# Fitting a Nanobody to a DUF3850 Domain

How do you bind a surface that is both oily and charged? Nonpolar side chains gain from being buried, while charged ones give up their water reluctantly unless they meet a suitable partner. Our site, on a DUF3850 domain-containing protein from Alteromonadaceae, sets the two kinds side by side across helix, strand and loop.

Here is the target: MQSGITRFTQVGDWIFEVKMVRALRVEKYGQPYDAVSTLTANGDNLYIDTQLTRQHNELSREDCMAFYEFARQLEMKQIQYDKLRNGERQSRIVEIVENQRPRAQVHLARVK

And here is the starting nanobody: QVQLQESGGGLVQAGGSLRLSCAASERISDIIVIGWYRQAPGKEREFVATISYYGNIEYADSVKGRFTISRDNAKNTVYLQMNSLKPEDTAVYYCAALTWEDGELIEYWGQGTQVTVSS

Structure prediction before any mutation:
């Protein structure tokens, strides 16, 4: 696996930020998938929509292992998701401890 | 539920080595990430080393090159080989695991094992 995924790419005066990711559970891209989730990056927080479409409404342990690893590679500091308990939503936040240590700074150009 | 039991701590002179073990009550291959943390007197608990389900290994900068994390899935055990120990490594070392259970990320912590490095 790559040790990191680029969140920001500068091209000219533009900075392109990875904001939303569509996660597909499928053997090969282009084949029918059996689960879809949307992941949203807000700063260093990755929100994971735990309401999967298609065959499952809930993440399995294996799904969560994949999402944690992806969040780590995206250099997120935390994961946020909602837990439903008796019809009530409760927000949960978990830190990605591997990403709390100092890293090389990324120098971004300021637009005037 | 996961129960974690640390062992292998003790008193060692600077430059020495210790090997910590963390026995898990459930398969460590089903754990998202498992690893070692430490807390010295008067300090915050800090990350030392982790190994993920996919085999990704991370170390704190302060221990890179001296400590090695490994796992034995057949024995449900994670190890921390600590070499070239320094007095600054003195701390209670905790094993911790992150799991996904019934729609929730749950952290499990061991009781800790004392490591004391004398000069």
């Amino acid at each position: 696996m790559q040790s990191g995924i680029t969140r920001f790419t500068q091209v000219g005066d533009w900075i392109f930020e990875v904001k939303m990711v569509r996660a597909l559970r499928v053997e090969k891209y282009g084949q029918p998938y059996d689960a879809v989730s949307t992941l949203t990056a807000n700063g260093d927080n990755l929100y994971i929509d735990t309401q999967l479409t298609r065959q499952h409404n809930e993440l399995s342990r294996e799904d969560c292992m994949a999402f944690y690893e992806f969040a780590r590679q995206l250099e997120m500091k935390q994961i946020q998701y909602d837990k439903l308990r008796n019809g009530e939503r409760q927000s949960r936040i978990v830190e990605i401890v591997e990403n709390q240590r100092p890293r090389a700074q990324v120098h971004l150009a300021r637009v005037k | 539920q996961v129960q974690l039991q640390e062992s292998g701590g003790g008193l060692v002179q600077a430059g020495g080595s210790l090997r910590l073990s963390c026995a898990a009550s459930e398969r460590i291959s089903d754990i998202i990430v498992i690893g070692w943390y430490r807390q010295a007197p008067g300090k915050e608990r800090e990350f030392v080393a982790t190994i993920s389900y996919y085999g990704n290994i991370e170390y704190a900068d302060s221990v890179k090159g001296r400590f090695t994390i490994s796992r034995d899935n057949a024995k449900n055990t994670v190890y921390l080989q600590m070499n070239s120990l320094k007095p600054e490594d003195t701390a209670v070392y905790y094993c911790a695991a992150l799991t996904w259970e019934d729609g929730e990320l749950i952290e499990y912590w061991g009781q800790g094992t004392q490591v004391t490095v004398s000069s």

All structures here are computed, and effects on binding are judged by a model rather than measured. Residues are numbered sequentially along each chain, without an antibody scheme. At each step we compare a variant with the parent sequence, meaning the best design so far.

## The CDR loops over helix and strands

We begin by changing the nanobody's Asp30 to Met, and the mutation is predicted to impair binding. Asp30, in CDR1, rests against the target's Arg61. Methionine may forfeit a useful attraction to that positive charge, but the variant cannot be placed reliably on the target, so its contacts are unknown.

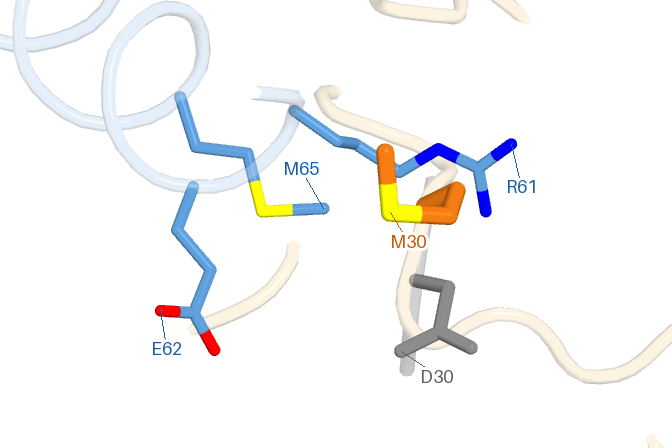
Asp30 to Met, overlaid on the parent's pose near target Arg61, Glu62 and Met65, with the old side chain gray, the new one orange and target residues blue. Here and below, any dashes link polar atoms that lie close in one sampled model; the text follows the consensus of the predictions, so the two can differ.

The next step pairs Asn56 to Tyr with Leu105 to Gln, giving a poorer predicted binder. In the parent sequence, Asn56 of CDR2 hydrogen-bonds to target Arg72, while Leu105 of CDR3 lies against target Cys64, Tyr81 and Val94. A polar glutamine may suit that nonpolar patch badly. With a double mutation and no trustworthy model of the complex, though, we cannot assign the blame.

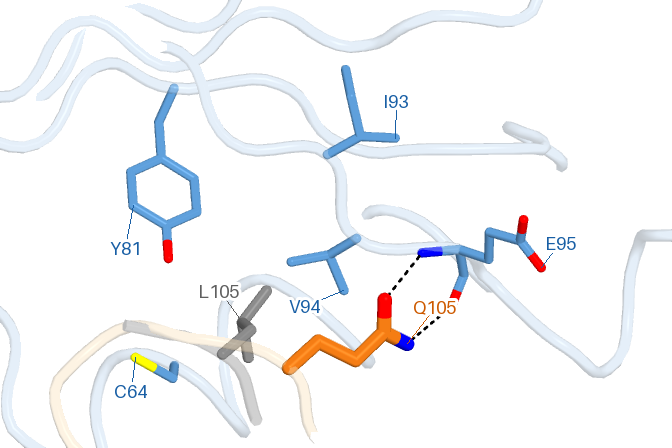
Leu105 to Gln, beside target Cys64, Tyr81 and Val94.

With Gly103 to Pro in CDR3, predicted binding is weaker. The glycine only grazes target Tyr81 and Lys83, and the variant's placement is uncertain, so contacts explain little. Proline's ring may forbid a backbone shape that the loop needs.

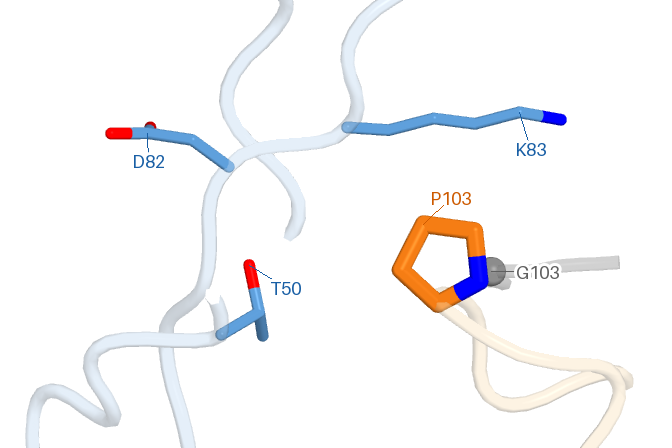
Gly103 to Pro, overlaid on the parent's pose near target Asp82 and Lys83.

Next door, Glu104 to Leu is predicted to impair binding. The glutamate forms salt bridges with Lys83 and Arg92 on the target's strands. We have no dependable structure for the variant, but leucine cannot pair with either charge, which is a likely reason for the loss.

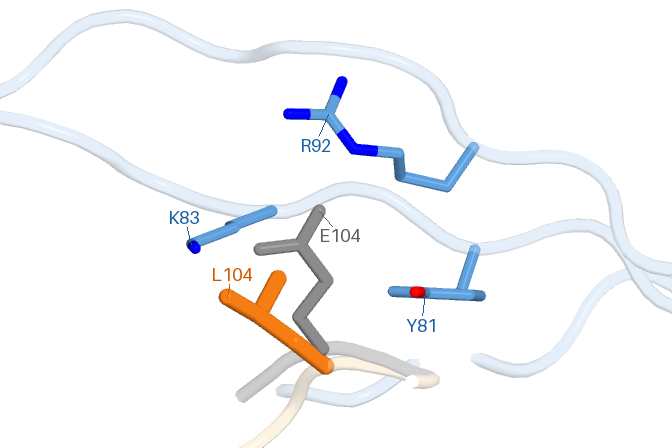
Glu104 to Leu, overlaid on the parent's pose near target Tyr81, Lys83 and Arg92.

Further along CDR3, Glu107 to Tyr makes a better predicted binder. The glutamate has no lasting contact with the target. Tyrosine reaches target Val94 and Val97 and hydrogen-bonds to the backbone of Glu95, the sort of mixed job that suits a ring with a polar tip. That apparently outweighs the loss of packing between the nanobody's Asn56 and target Arg72. We carry Tyr107 forward in the parent sequence.

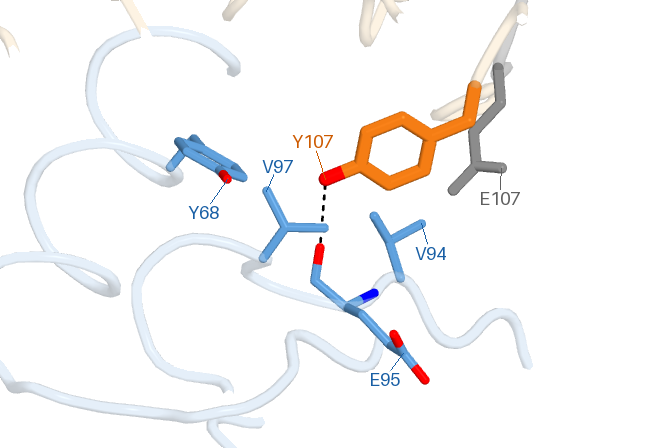
Glu107 to Tyr, with target Val94, Glu95 and Val97.

## Around the helix face

In CDR2 we now change Ser52 to Thr and Tyr53 to Ala, and predicted binding is stronger. Where serine only brushes target Glu69, threonine hydrogen-bonds to it, perhaps because its branched side chain holds the hydroxyl in place. Alanine keeps the contact with target Met65 that the much larger tyrosine makes.

Elsewhere, target Arg61 trades its salt bridge with the nanobody's Asp30 for one with Glu26, and the nanobody's Leu98 loses contact with target Val94. We cannot credit either mutation alone, and both join the parent sequence.

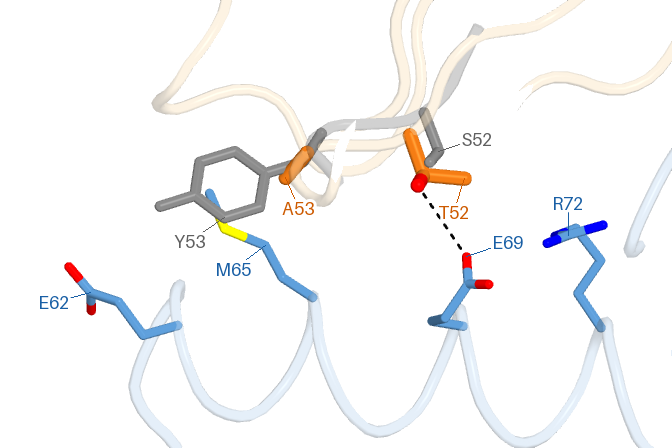
Ser52 to Thr and Tyr53 to Ala, near target Glu62, Met65, Glu69 and Arg72.

Val33 to Ala, in CDR1, gives a much poorer predicted binder. Both side chains touch target Tyr68, so the contacts at this position do not explain the size of the drop. Alanine probably covers less of the ring and leaves a gap. The salt bridge from the nanobody's Glu26 to target Arg61 also disappears.

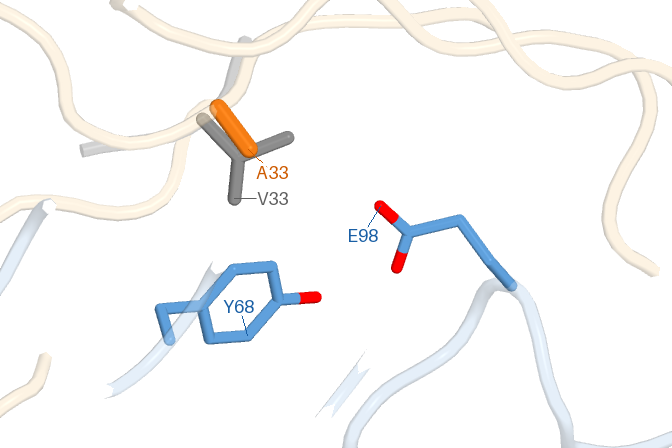
Val33 to Ala, with target Tyr68 and Glu98.

What about Thr50 to Arg in CDR2? Predicted binding is far weaker. Threonine sits against target Glu98 and hydrogen-bonds to it. Arginine forms salt bridges with target Glu69 and Glu98, but it also brings a positive charge close to target Arg72, and the nanobody's Thr52 loses its hydrogen bond to Glu69. Repulsion and crowding seem to cost more than the new pairs return.

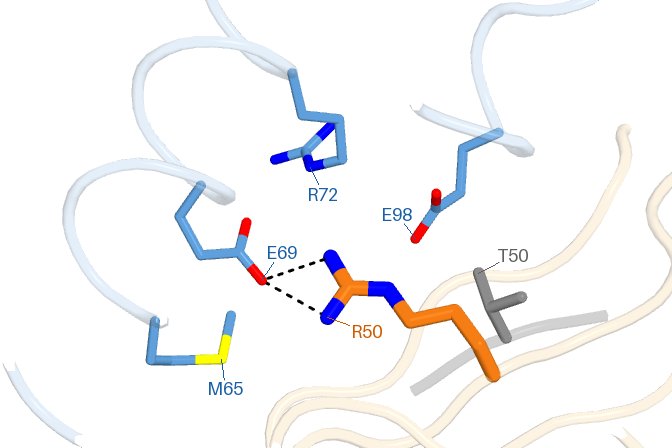
Thr50 to Arg, among target Glu69, Arg72 and Glu98.

Combining Tyr54 to Leu in CDR2 with Asp102 to Ser in CDR3 is predicted to impair binding severely. The tyrosine lies across target Met65, Ala66 and Glu69, whereas leucine scarcely reaches the helix, and the bond from the nanobody's Thr52 to Glu69 is lost. Position 102 goes from a glancing contact with target Lys83 to a backbone hydrogen bond. Suspicion falls on the missing tyrosine, although this step does not isolate it.

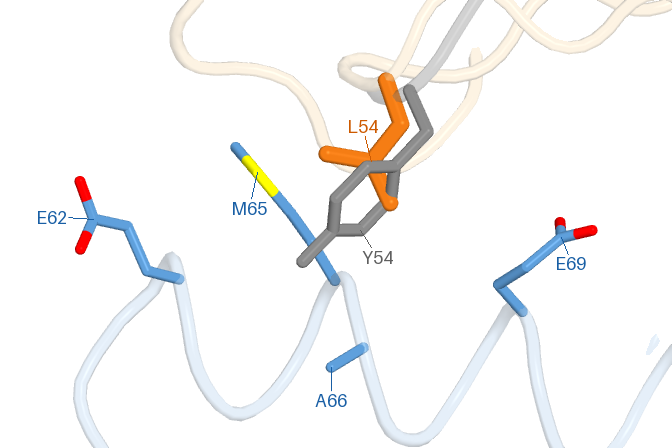
Tyr54 to Leu, beside target Met65, Ala66 and Glu69.

Back in CDR1, Ile32 to Leu leaves predicted binding much weaker. Isoleucine fits against target Cys64, Met65 and Tyr68, and leucine keeps Cys64 and Met65 but loses Tyr68. These side chains have the same atoms with different branching, so the inference is that shape matters here as well as oiliness.

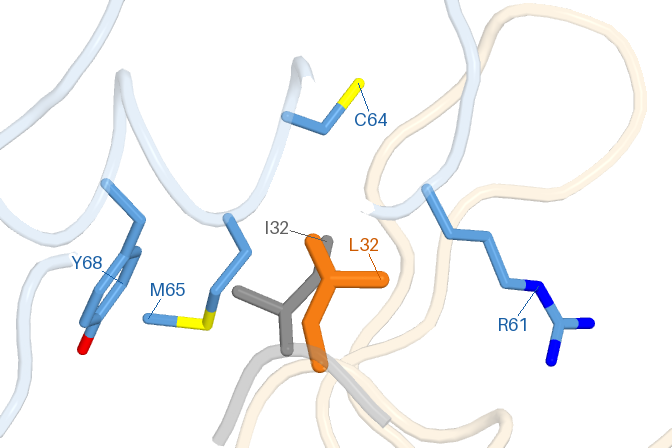
Ile32 to Leu, with target Cys64, Met65 and Tyr68.

## CDR3 near the start of the helix and the strands

When we change the nanobody's Trp100 to Val, we get a poorer predicted binder. Tryptophan spans target Leu59, Arg61, Cys64 and Tyr81, and it hydrogen-bonds to the backbone of Leu59. Valine retains only Cys64 and is probably too small for the space. The nanobody's Glu104 also loses its salt bridge to target Lys83.

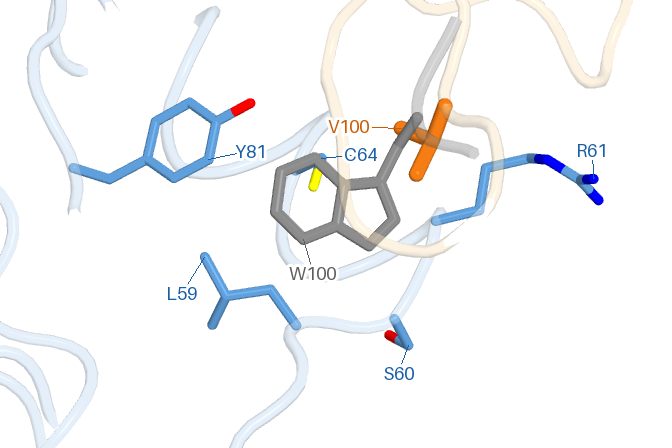
Trp100 to Val, among target Leu59, Arg61, Cys64 and Tyr81.

Glu104 to Arg, a charge reversal in the same loop, is predicted to impair binding greatly. Arginine touches target Lys83 and Arg92, but the glutamate's salt bridges are gone, and a positive charge now sits near Arg92. Taken with the leucine variant, this suggests that the negative charge is what makes the position useful.

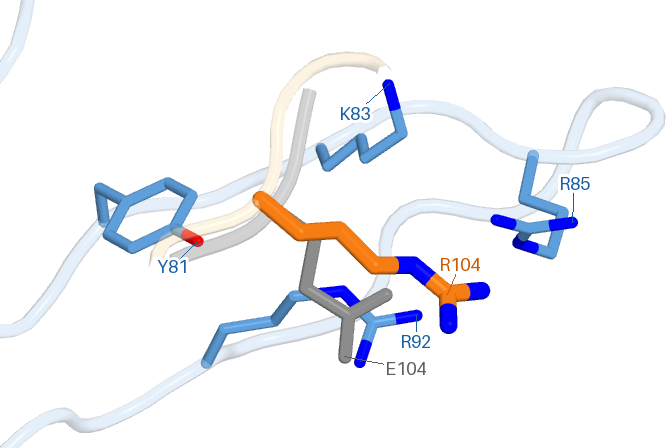
Glu104 to Arg, near target Lys83, Arg85 and Arg92.

## CDR2 beside the target's Glu69

With Asn56 to Lys, predicted binding is weaker. In the current parent sequence, the nanobody's Asn56 touches target Glu69 and hydrogen-bonds to it. Lysine makes a salt bridge there but also approaches target Arg72, while the nanobody's Thr52 loses its bond to Glu69. As at position 50, a long positive side chain seems unable to reach the acid without meeting the neighboring base.

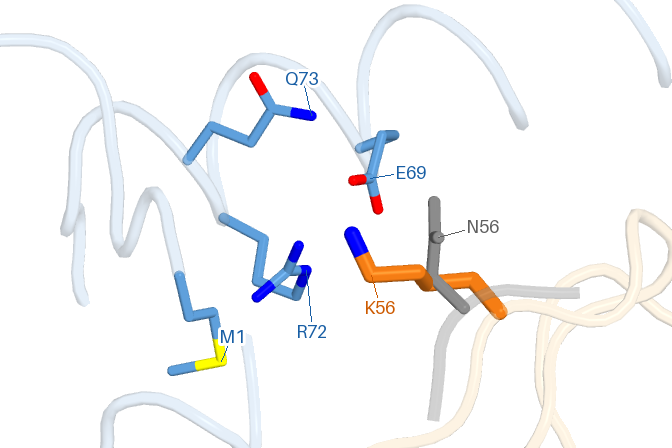
Asn56 to Lys, with target Glu69, Arg72 and Gln73.

Changing the nanobody's Tyr54 to Phe produces a far poorer predicted binder. Only a hydroxyl is removed, and the ring still covers target Met65, Ala66 and Glu69, so its own contacts offer no explanation. Its CDR2 neighbors do change: Thr52 loses its hydrogen bond to Glu69, and Asn56 its packing there. The hydroxyl may help organize this polar cluster, which would also fit the leucine variant.

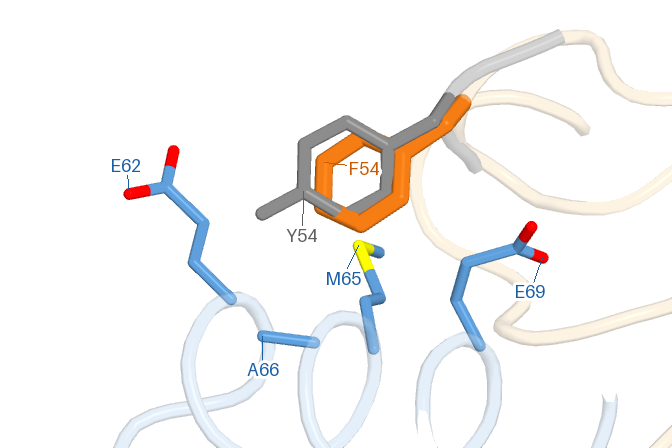
Tyr54 to Phe, beside target Met65, Ala66 and Glu69.

## The patch around the target's Cys64

In CDR3, Trp100 to Phe leaves predicted binding about the same. Phenylalanine gives up the hydrogen bond to target Leu59 and the contact with Tyr81. It nevertheless lies against target Leu59, Ser60, Arg61 and Cys64, with a backbone hydrogen bond to Arg61. Set beside valine, it suggests that a broad ring matters more than tryptophan's side-chain hydrogen bond. The parent sequence keeps Trp100.

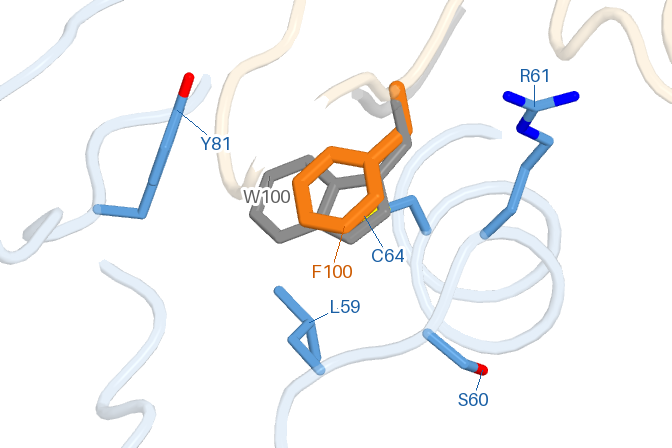
Trp100 to Phe, among target Leu59, Ser60, Arg61, Cys64 and Tyr81.

Leu105 to Phe, in the same loop, is predicted to improve binding. In the present parent sequence, leucine touches target Tyr81 and Val94 and makes a backbone hydrogen bond to Tyr81. Phenylalanine preserves all of this and also reaches target Cys64, presumably filling the nonpolar patch more completely. Target Val94 meanwhile gains the nanobody's Leu98 as a partner and loses Tyr107. We carry Phe105 forward.

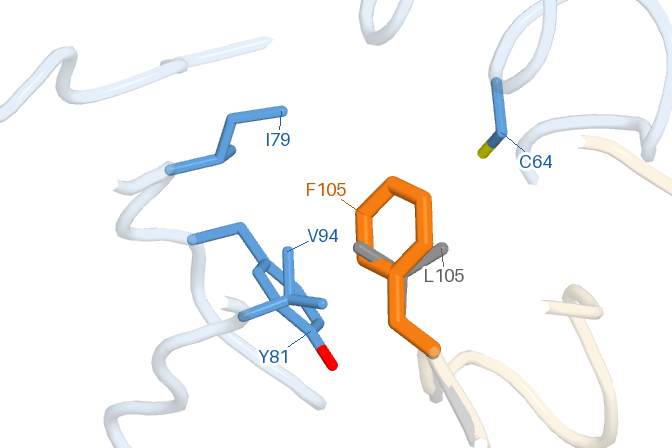
Leu105 to Phe, with target Cys64, Ile79, Tyr81 and Val94.

## Between the target's Glu69 and Arg72

Asn56 to Ser, in CDR2, makes essentially no difference to predicted binding. Asparagine hydrogen-bonds to target Glu69 and rests against it, while serine hydrogen-bonds to both Glu69 and Arg72. Either compact, neutral, polar side chain appears to serve between these opposite charges, and Asn56 stays.

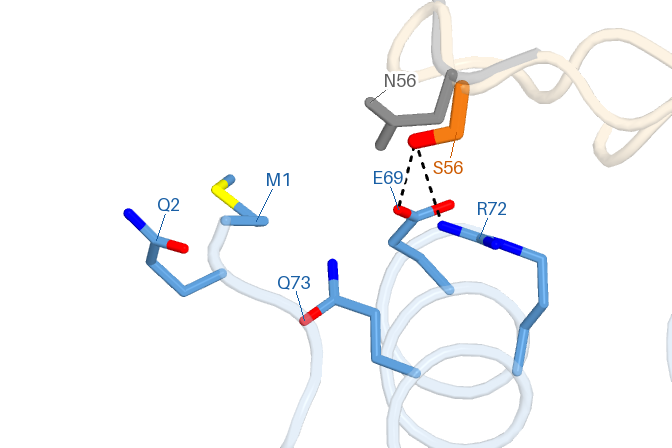
Asn56 to Ser, near target Glu69, Arg72 and Gln73.

## The interface as a whole

The best design of the series carries Ser52 to Thr, Tyr53 to Ala, Leu105 to Phe and Glu107 to Tyr, and its predicted binding is far stronger than that of the start.

Here is its sequence: QVQLQESGGGLVQAGGSLRLSCAASERISDIIVIGWYRQAPGKEREFVATITAYGNIEYADSVKGRFTISRDNAKNTVYLQMNSLKPEDTAVYYCAALTWEDGEFIYYWGQGTQVTVSS

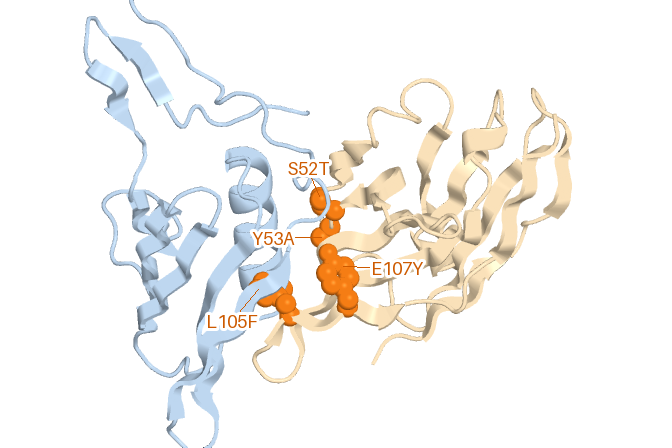
The final complex, with the target pale blue, the nanobody pale orange and the side chains that differ from the start as orange spheres.

So what does this target want? On its nonpolar surface, the predictions favor a close fit. That means the nanobody's Ile32 and Val33 against target Tyr68, and aromatic rings near target Cys64, with tryptophan or phenylalanine at position 100 and phenylalanine at 105. Tyrosine is preferred to glutamate at 107, although its contacts do not persist in the final model.

Around the target's Glu69, Arg72 and Glu98, the predictions favor compact, neutral hydrogen-bonding groups on the nanobody: Thr50, Thr52 (tested only alongside Ala53), and asparagine or serine at 56. Beside them belongs Tyr54, hydroxyl included. Opposite target Lys83 and Arg92, they favor a negative charge at 104.

The changes to avoid in the nanobody, by these same predictions, are positive charges at 50, 56 and 104, nonpolar replacements for the acids at 30 and 104, and proline at 103. Small side chains at 33 and 100 are disfavored too, and at 32 and 54 even a close chemical relative is predicted to weaken binding sharply.